The target was the PRC barrel domain of ribosome maturation factor RimM from Nitrosomonas europaea.

Target sequence: EDGYYWTDLIGISVVNMQGEPLGTVAGLFETGANDVLRVRLSGSSKDELIPFVDQVIRQVDLESRQITVDWELGY

Starting antibody Fv, with VH and VL each numbered sequentially: VH: EVQLVQSGAEVKKPGESLKISCKGSGYTPPLQEDGWVRQMPGKGLEWMGIINYYFGTTRYSPSFQGQVTISADKSITTAYLQWSSLKASDTAMYYCARLDEGNNFAYWGQGTLVTVSS VL: DIVMTQTPLSSPVTLGQPASISCRSSQSLLDFRGRTRLSWLQQRPGQPPRLLIYDASNRVSGVPDRFSGSGAGTDFTLKISRVEAEDVGVYYCMQGRNKSRTFGGGTKVEIK

The two are predicted to dock like this:
């Protein structure tokens, strides 16, 4: 819908608004309301599901291979 | 299996508020999503919008943005469709429907008839 | 919004004969994952809609094999090989290509 190359996002680093690393993109998938970023958390076998919406996805930088999210784990 | 049971028929006057419900039983994927469809008397189906229970995120058809509110209560697996001020033109049958894991509306509620008349 | 156009508006058919319903979209329904995001729904008189076909050609479990879907891109067809009395109702196509889903206008199938 937005023209993203989802395969190009796999493996990209994910950081929060404070610059702290959360993990890496393990996948993307669509739902009816929004797309979802699946993030493999650093040092973990667990994945975090982050809604791929403008309020949460603050920057996608393909040159630096980094996505900045407004997201708090476990909250 | 998955069943969607909607609240009963409503007879209302213009200007009144209304909240109708769609309660699901049976578990589907963790990113459960229910949508709402309007069918005006003698007319076809119109997509209104959808909610993701896990994130609380919504998406509305442009025709319905700002006209209704879609919400959900994950703890009782219930979705809601809500008007702050009903109009006679809101008279219609309203269906809820649930997405399966393939993003197809595989499950439908029985419908809630809303009649708005002075 | 993707506009969905169905023809005919009404399809009276003799019992046991085939019926064919057309749906055309204003843009391609092929997504970048290779799925063709077109569904067919049946609404029998007085009943809620029922999903028959997803992704253009896949029958939902329990749907009789006399129903078949075909098509790609922008042109789609639902066929009923031998119409039975229980097939009376209105049939809708629906696109799921983008998140602002839309329906076709419906085709009424009736026995003449």

All structures and binding outcomes here were predicted by computation, and none was measured.

## Step 1: VH 59 and VL 98

VH R59→I / VL N98→H was predicted to weaken binding relative to the starting design, which remained the reference, the best design so far. In CDR-H2, R59 had hydrogen-bonded to the backbone of target A33, while VL N98 had no steady contact. The variant could not be placed confidently, but isoleucine's inability to make that bond is a plausible cause.

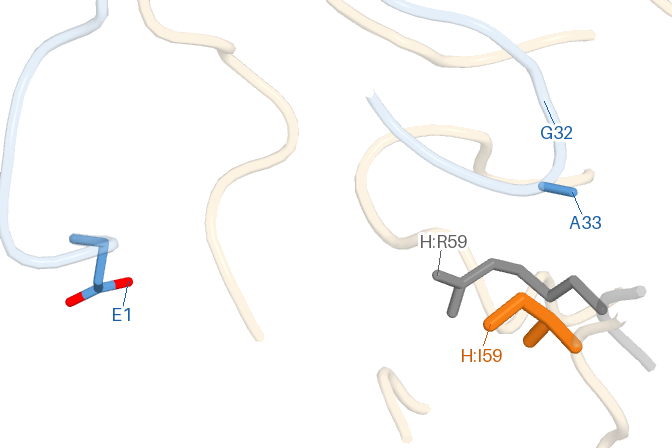
VH R59→I, with the old side chain in gray, the new one in orange, and target E1, G32 and A33 in blue. In every panel, a dashed line is a polar contact in that particular model; the discussion ignores those that don't recur across predictions.

## Step 2: VH 58 and VL 32

Predicted affinity was essentially unchanged by VH T58→M / VL F32→V. Either residue at VH 58 only grazed target A33. In CDR-L1, valine gave up the phenylalanine's packing against target W6, and VL D31 no longer sat near the like-charged target E30. Lost packing and relieved repulsion may have offset each other. Neither swap was kept.

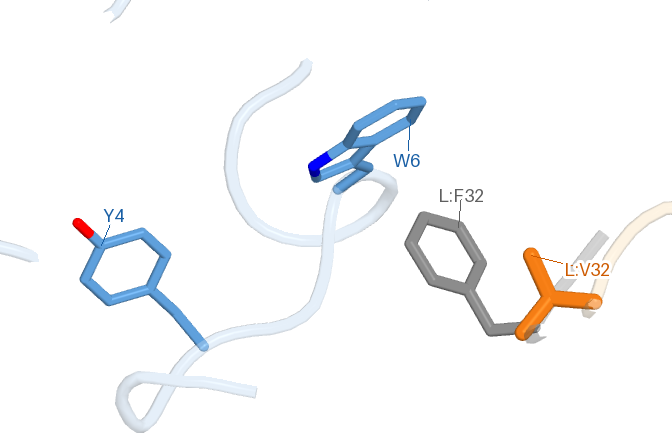
VL F32→V with target Y4 and W6.

## Step 3: VL 98 and 99

VL N98→I / K99→F, both in CDR-L3, was predicted to destabilize the complex greatly. Unlike its neighbor, K99 had been closely engaged: it hydrogen-bonded to the backbone of target T31, lay along G32, A33 and N34, and formed a salt bridge with D35. No reliable pose emerged, probably in part because phenylalanine can replace neither polar interaction.

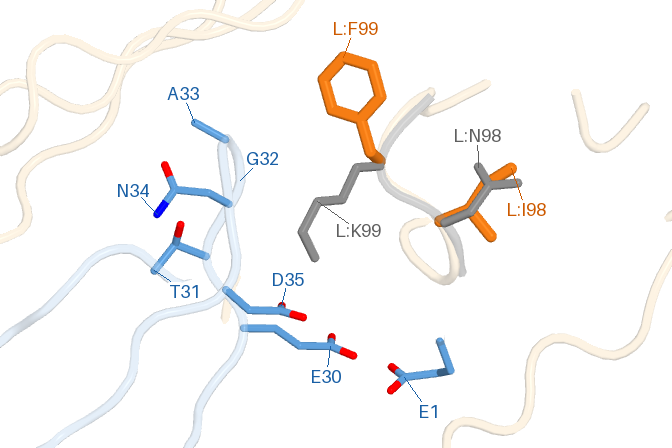
VL N98→I / K99→F beside the target loop from E30 to D35.

## Step 4: VH 59 and VL 33

With VH R59→W / VL R33→F, predicted affinity decreased. Tryptophan rested against target A33 but lost the arginine's hydrogen bond to its backbone, while VL F33 packed against target W6 as R33 had. Aromatic contact apparently did not make up for the missing bond, or for removing two positive charges facing an acidic target.

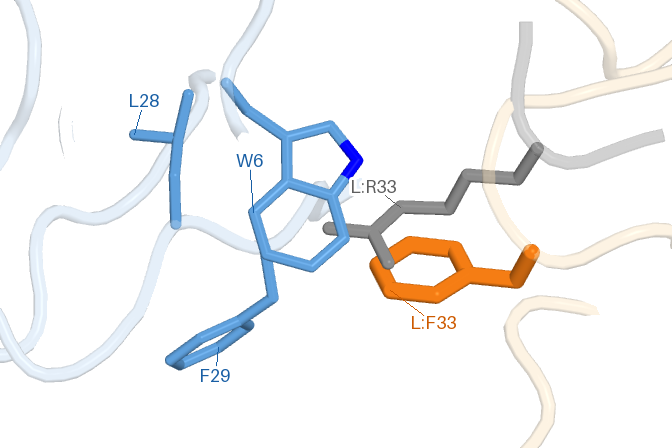
VL R33→F with target W6, L28 and F29.

## Step 5: VH 31

On its own, VH L31→V was predicted to weaken binding. This CDR-H1 leucine had packed against F29 and L49, hydrophobic residues on the target's strands. Valine is also hydrophobic, but it is shorter and branches closer to the backbone. Reach may therefore matter here, although the variant's pose was too uncertain to confirm it.

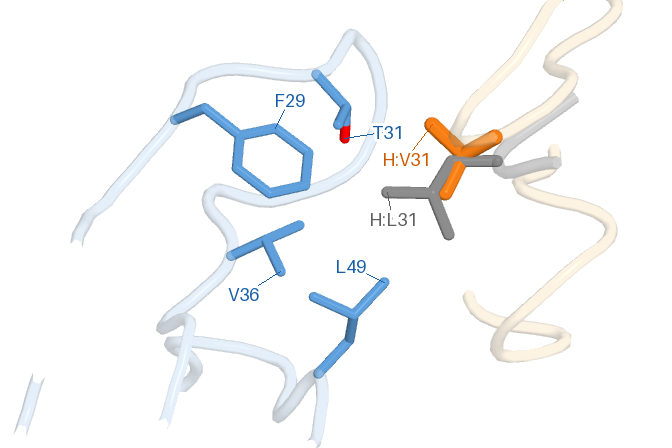
VH L31→V with target F29, T31, V36 and L49.

## Step 6: VH 30 and 52

The pair VH P30→L / N52→L was predicted to strengthen binding. Proline had made no steady contact, whereas L30 reached from CDR-H1 to target L49. In CDR-H2, L52 brushed target T31, A33 and N34 as asparagine had, and now V36 too. VH Y54 also gained packing against target L49, though VL F32 left target W6 and VL K99 left target A33.

Better coverage of the hydrophobic strands probably outweighed those losses, but neither swap can be credited alone. Both entered the new reference.

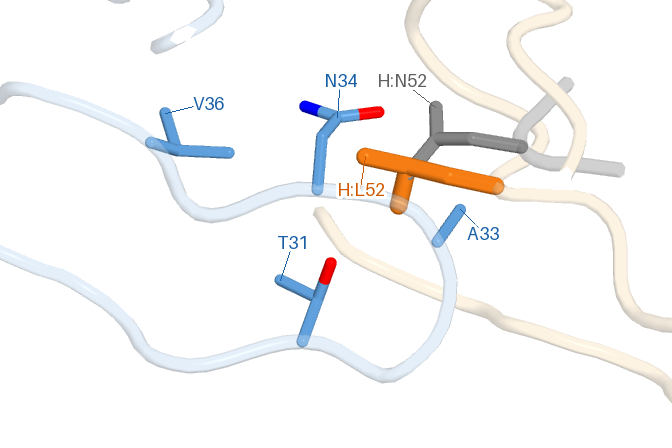
VH N52→L with target T31, A33, N34 and V36.

## Step 7: VL 37 and 99

Against the updated reference, VL R37→K / K99→T decreased predicted affinity. Position 37 in CDR-L1 had no steady contact before or after. At 99, threonine only skimmed target T31 and G32, losing lysine's backbone hydrogen bond to T31, packing against N34 and salt bridge with D35. That made it the likelier cause.

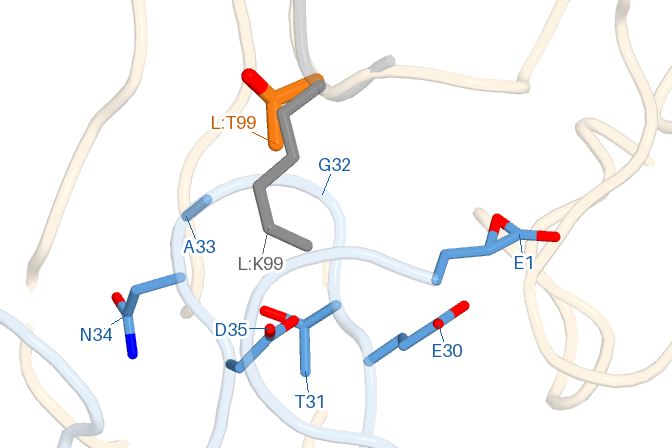
VL K99→T alongside target residues E30 through D35.

## Step 8: VH 31 and VL 99

A large decrease in predicted affinity followed VH L31→H / VL K99→Q. In the reference, VH L31 lay against target F29 and VL K99 paired with target D35. Histidine is more polar than leucine, and glutamine can donate a hydrogen bond but has no charge. Both contacts may have suffered, though there was no dependable pose to inspect.

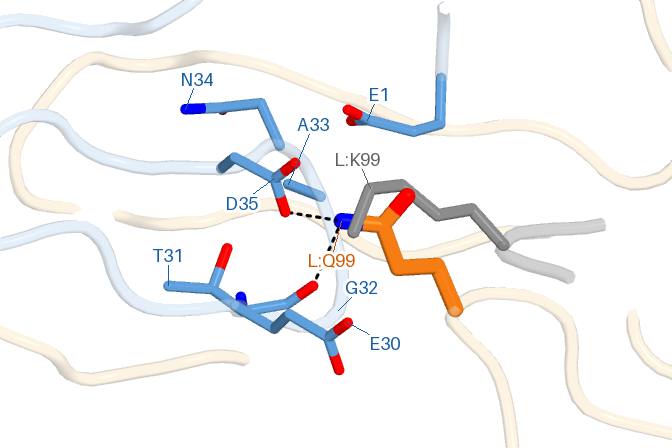
VL K99→Q with target residues including T31, N34 and D35.

## Step 9: VH 33 and 52

VH E33→R / L52→W was predicted to weaken binding severely. From CDR-H1, E33 had packed against target T31 and G32 and hydrogen-bonded to T31 and the backbone of G32 and A33. Arginine cannot accept hydrogen bonds as a carboxylate does, and tryptophan might crowd the same loop, which L52 had only brushed. The complex could not be modelled confidently, leaving either explanation open.

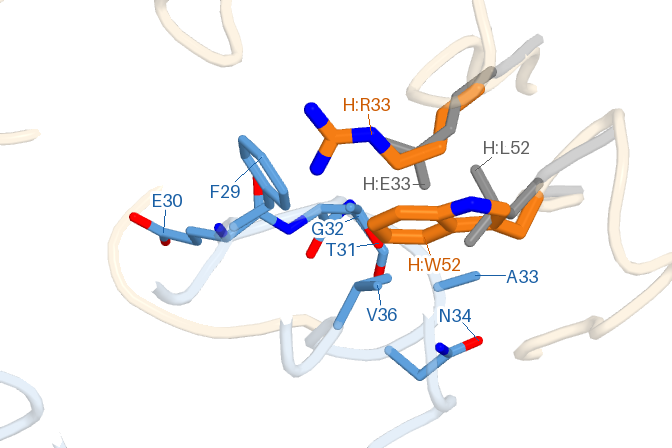
VH E33→R / L52→W overlaid on the reference pose, with target F29 through N34 and V36.

## Step 10: VH 50

The single swap VH I50→Y was predicted to destabilize the complex strongly. This CDR-H2 isoleucine had sat against target G32 and A33. Such small residues let a partner approach the backbone closely, so there may have been no room for a tyrosine ring. No trustworthy pose was available to check this.

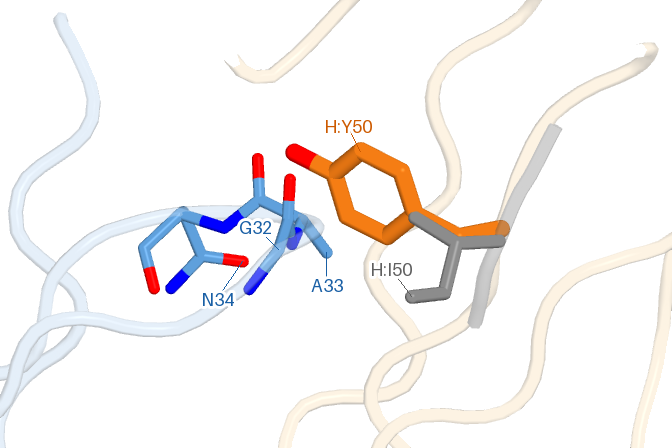
VH I50→Y laid onto the reference pose beside target G32, A33 and N34.

## Step 11: VH 31 and VL 33

Predicted affinity decreased sharply with VH L31→T / VL R33→N. VH L31 had covered target F29, and in this reference VL R33 packed against target E30 and formed a salt bridge with it. The variant's placement was unresolved, but the shorter, neutral, polar replacements plausibly sacrificed both hydrophobic contact and a charge pair.

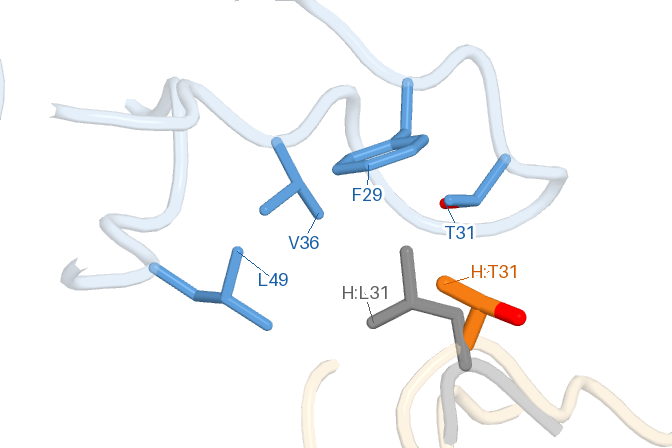
VH L31→T superimposed on the reference pose, with target F29, V36 and L49.

## Step 12: VH 59

VH R59→D alone was predicted to weaken binding greatly. Arginine had both packed against target A33 and hydrogen-bonded to its backbone. Aspartate is short, cannot donate that bond, and brings negative charge toward an acidic target. With no confident structure this remained an inference, though it fit the losses in the pairs containing isoleucine or tryptophan here.

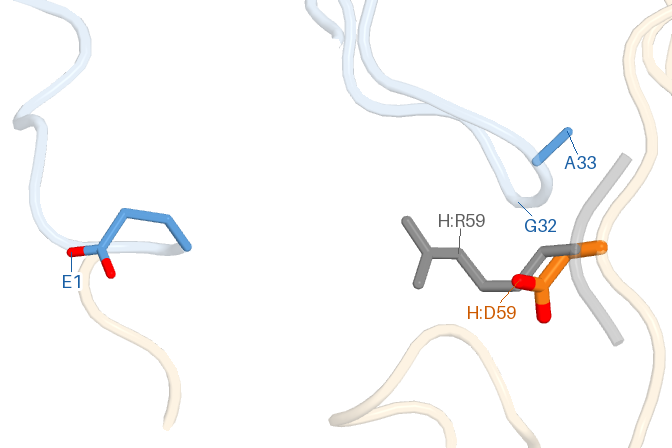
VH R59→D with target E1, G32 and A33.

## Step 13: VL 32 and 98

VL F32→V / N98→Q was predicted to stabilize the complex. VL F32 had been lying against target G3 and Y5, and valine retained only G3. Position 98 still lacked a steady contact, but nearby VL R35 gained a salt bridge with target E30.

The swapped residues' own contacts did not explain the gain, so a shift in CDR-L1 that allowed the bridge is one possibility. The same valine had been part of a neutral pair in step 2 and cannot take sole credit. Both swaps were carried into the reference.

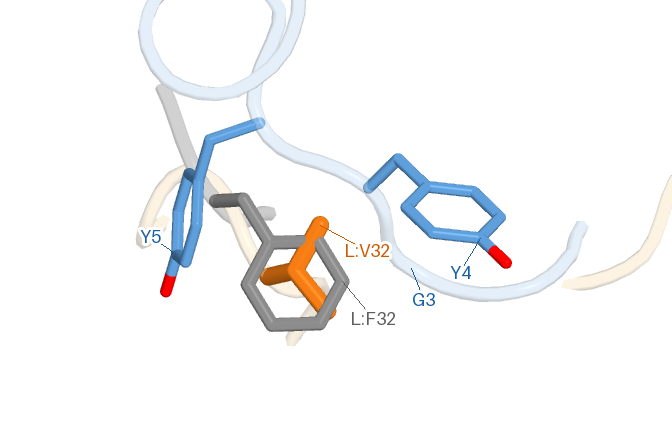
VL F32→V with target G3, Y4 and Y5.

## Step 14: VH 31 and VL 99

Combining VH L31→S / VL K99→W decreased predicted affinity steeply. The leucine had been touching target F29 and V36, while the lysine held target T31, N34 and D35. Serine offers little hydrophobic surface, and tryptophan is bulky and uncharged. Either could account for the loss, and the variant had no well-defined pose.

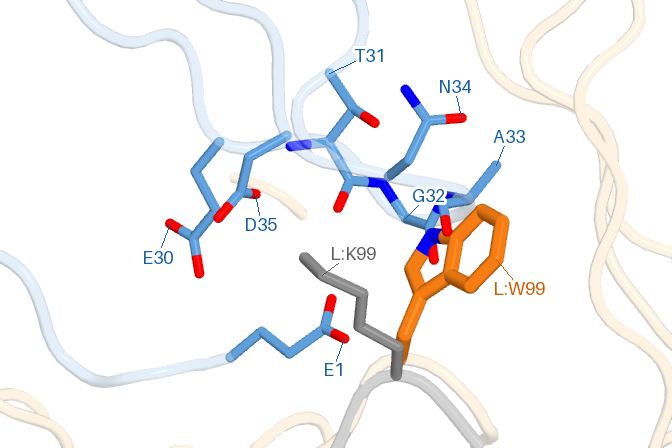
VL K99→W overlaid on the reference pose near target E30 through D35.

## Step 15: VH 103

Predicted affinity increased with VH N103→L in CDR-H3. Asparagine had hydrogen-bonded to target E30 and its backbone, whereas leucine packed against E30 and T31. Elsewhere, VL V32 lost contact with target G3. Hydrogen bonds can add little when water would satisfy the same groups, which may be why packing served better here. This variant became the reference.

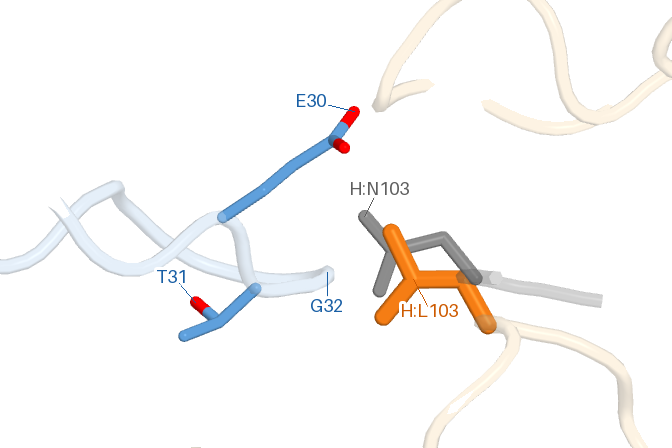
VH N103→L with target E30, T31 and G32.

## Step 16: VL 99

VL K99→T, this time alone, was predicted to weaken binding greatly. Lysine's salt bridge with target D35, backbone hydrogen bond to T31 and packing against G32 gave way to faint contact with G32 and A33. VH F55 gained a backbone hydrogen bond to target Y75 and VL R33 gained packing against target E30, but these did not compensate. The isolated swap suggested that lysine's reach and charge mattered, in line with every earlier replacement here.

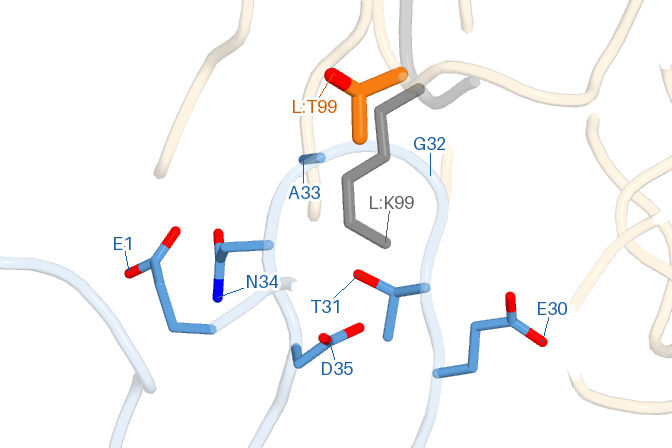
VL K99→T with target residues including T31, G32, A33 and D35.

## What the target wants from a binder

The best design overall came from step 15 and carried VH P30→L / N52→L / N103→L and VL F32→V / N98→Q. Its predicted affinity was far higher than the start's, and its interface was modelled with confidence.

Final sequence: VH: EVQLVQSGAEVKKPGESLKISCKGSGYTPLLQEDGWVRQMPGKGLEWMGIILYYFGTTRYSPSFQGQVTISADKSITTAYLQWSSLKASDTAMYYCARLDEGLNFAYWGQGTLVTVSS VL: DIVMTQTPLSSPVTLGQPASISCRSSQSLLDVRGRTRLSWLQQRPGQPPRLLIYDASNRVSGVPDRFSGSGAGTDFTLKISRVEAEDVGVYYCMQGRQKSRTFGGGTKVEIK

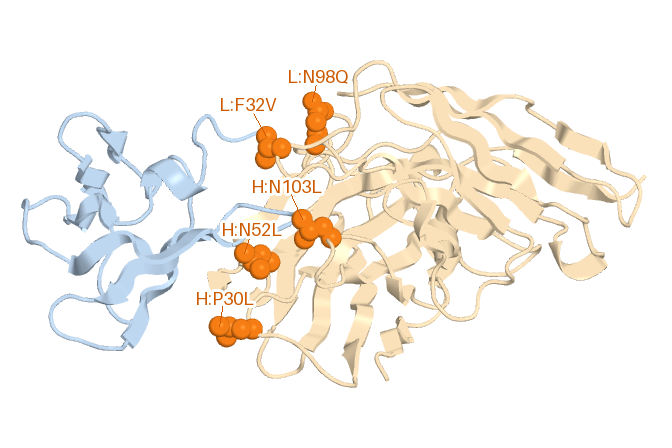
The whole final complex, with the target in pale blue, the binder in pale orange, and side chains that differ from the start as orange spheres.

The predictions favor a close grip on the target loop from E30 to D35. That means lysine at VL 99 to reach target D35 and the T31 backbone, arginine at VH 59 to bond to the target A33 backbone, and a compact hydrophobic residue such as isoleucine at VH 50. Glutamate at VH 33 appears to suit the backbone of target G32 and A33, although it was replaced only in a pair. Around target E30, the favored arrangement combines leucine at VH 103 with salt bridges from VL R33 and R35.

On the target's strands, the predictions favor hydrophobic cover, with VH L31 over target F29 and V36, and VH L30 and Y54 over target L49. VH F55 also packed across target V36, L49, I50, P51 and W71, and VH T57 hydrogen-bonded to target N34, but neither was varied.

They disfavor shortening VH 31 or making it polar, putting a large ring at VH 50, and removing the positive charge at VH 59 or VL 99. Extra hydrophobic surface scored well in the models when it extended the packing and left those charged anchors in place.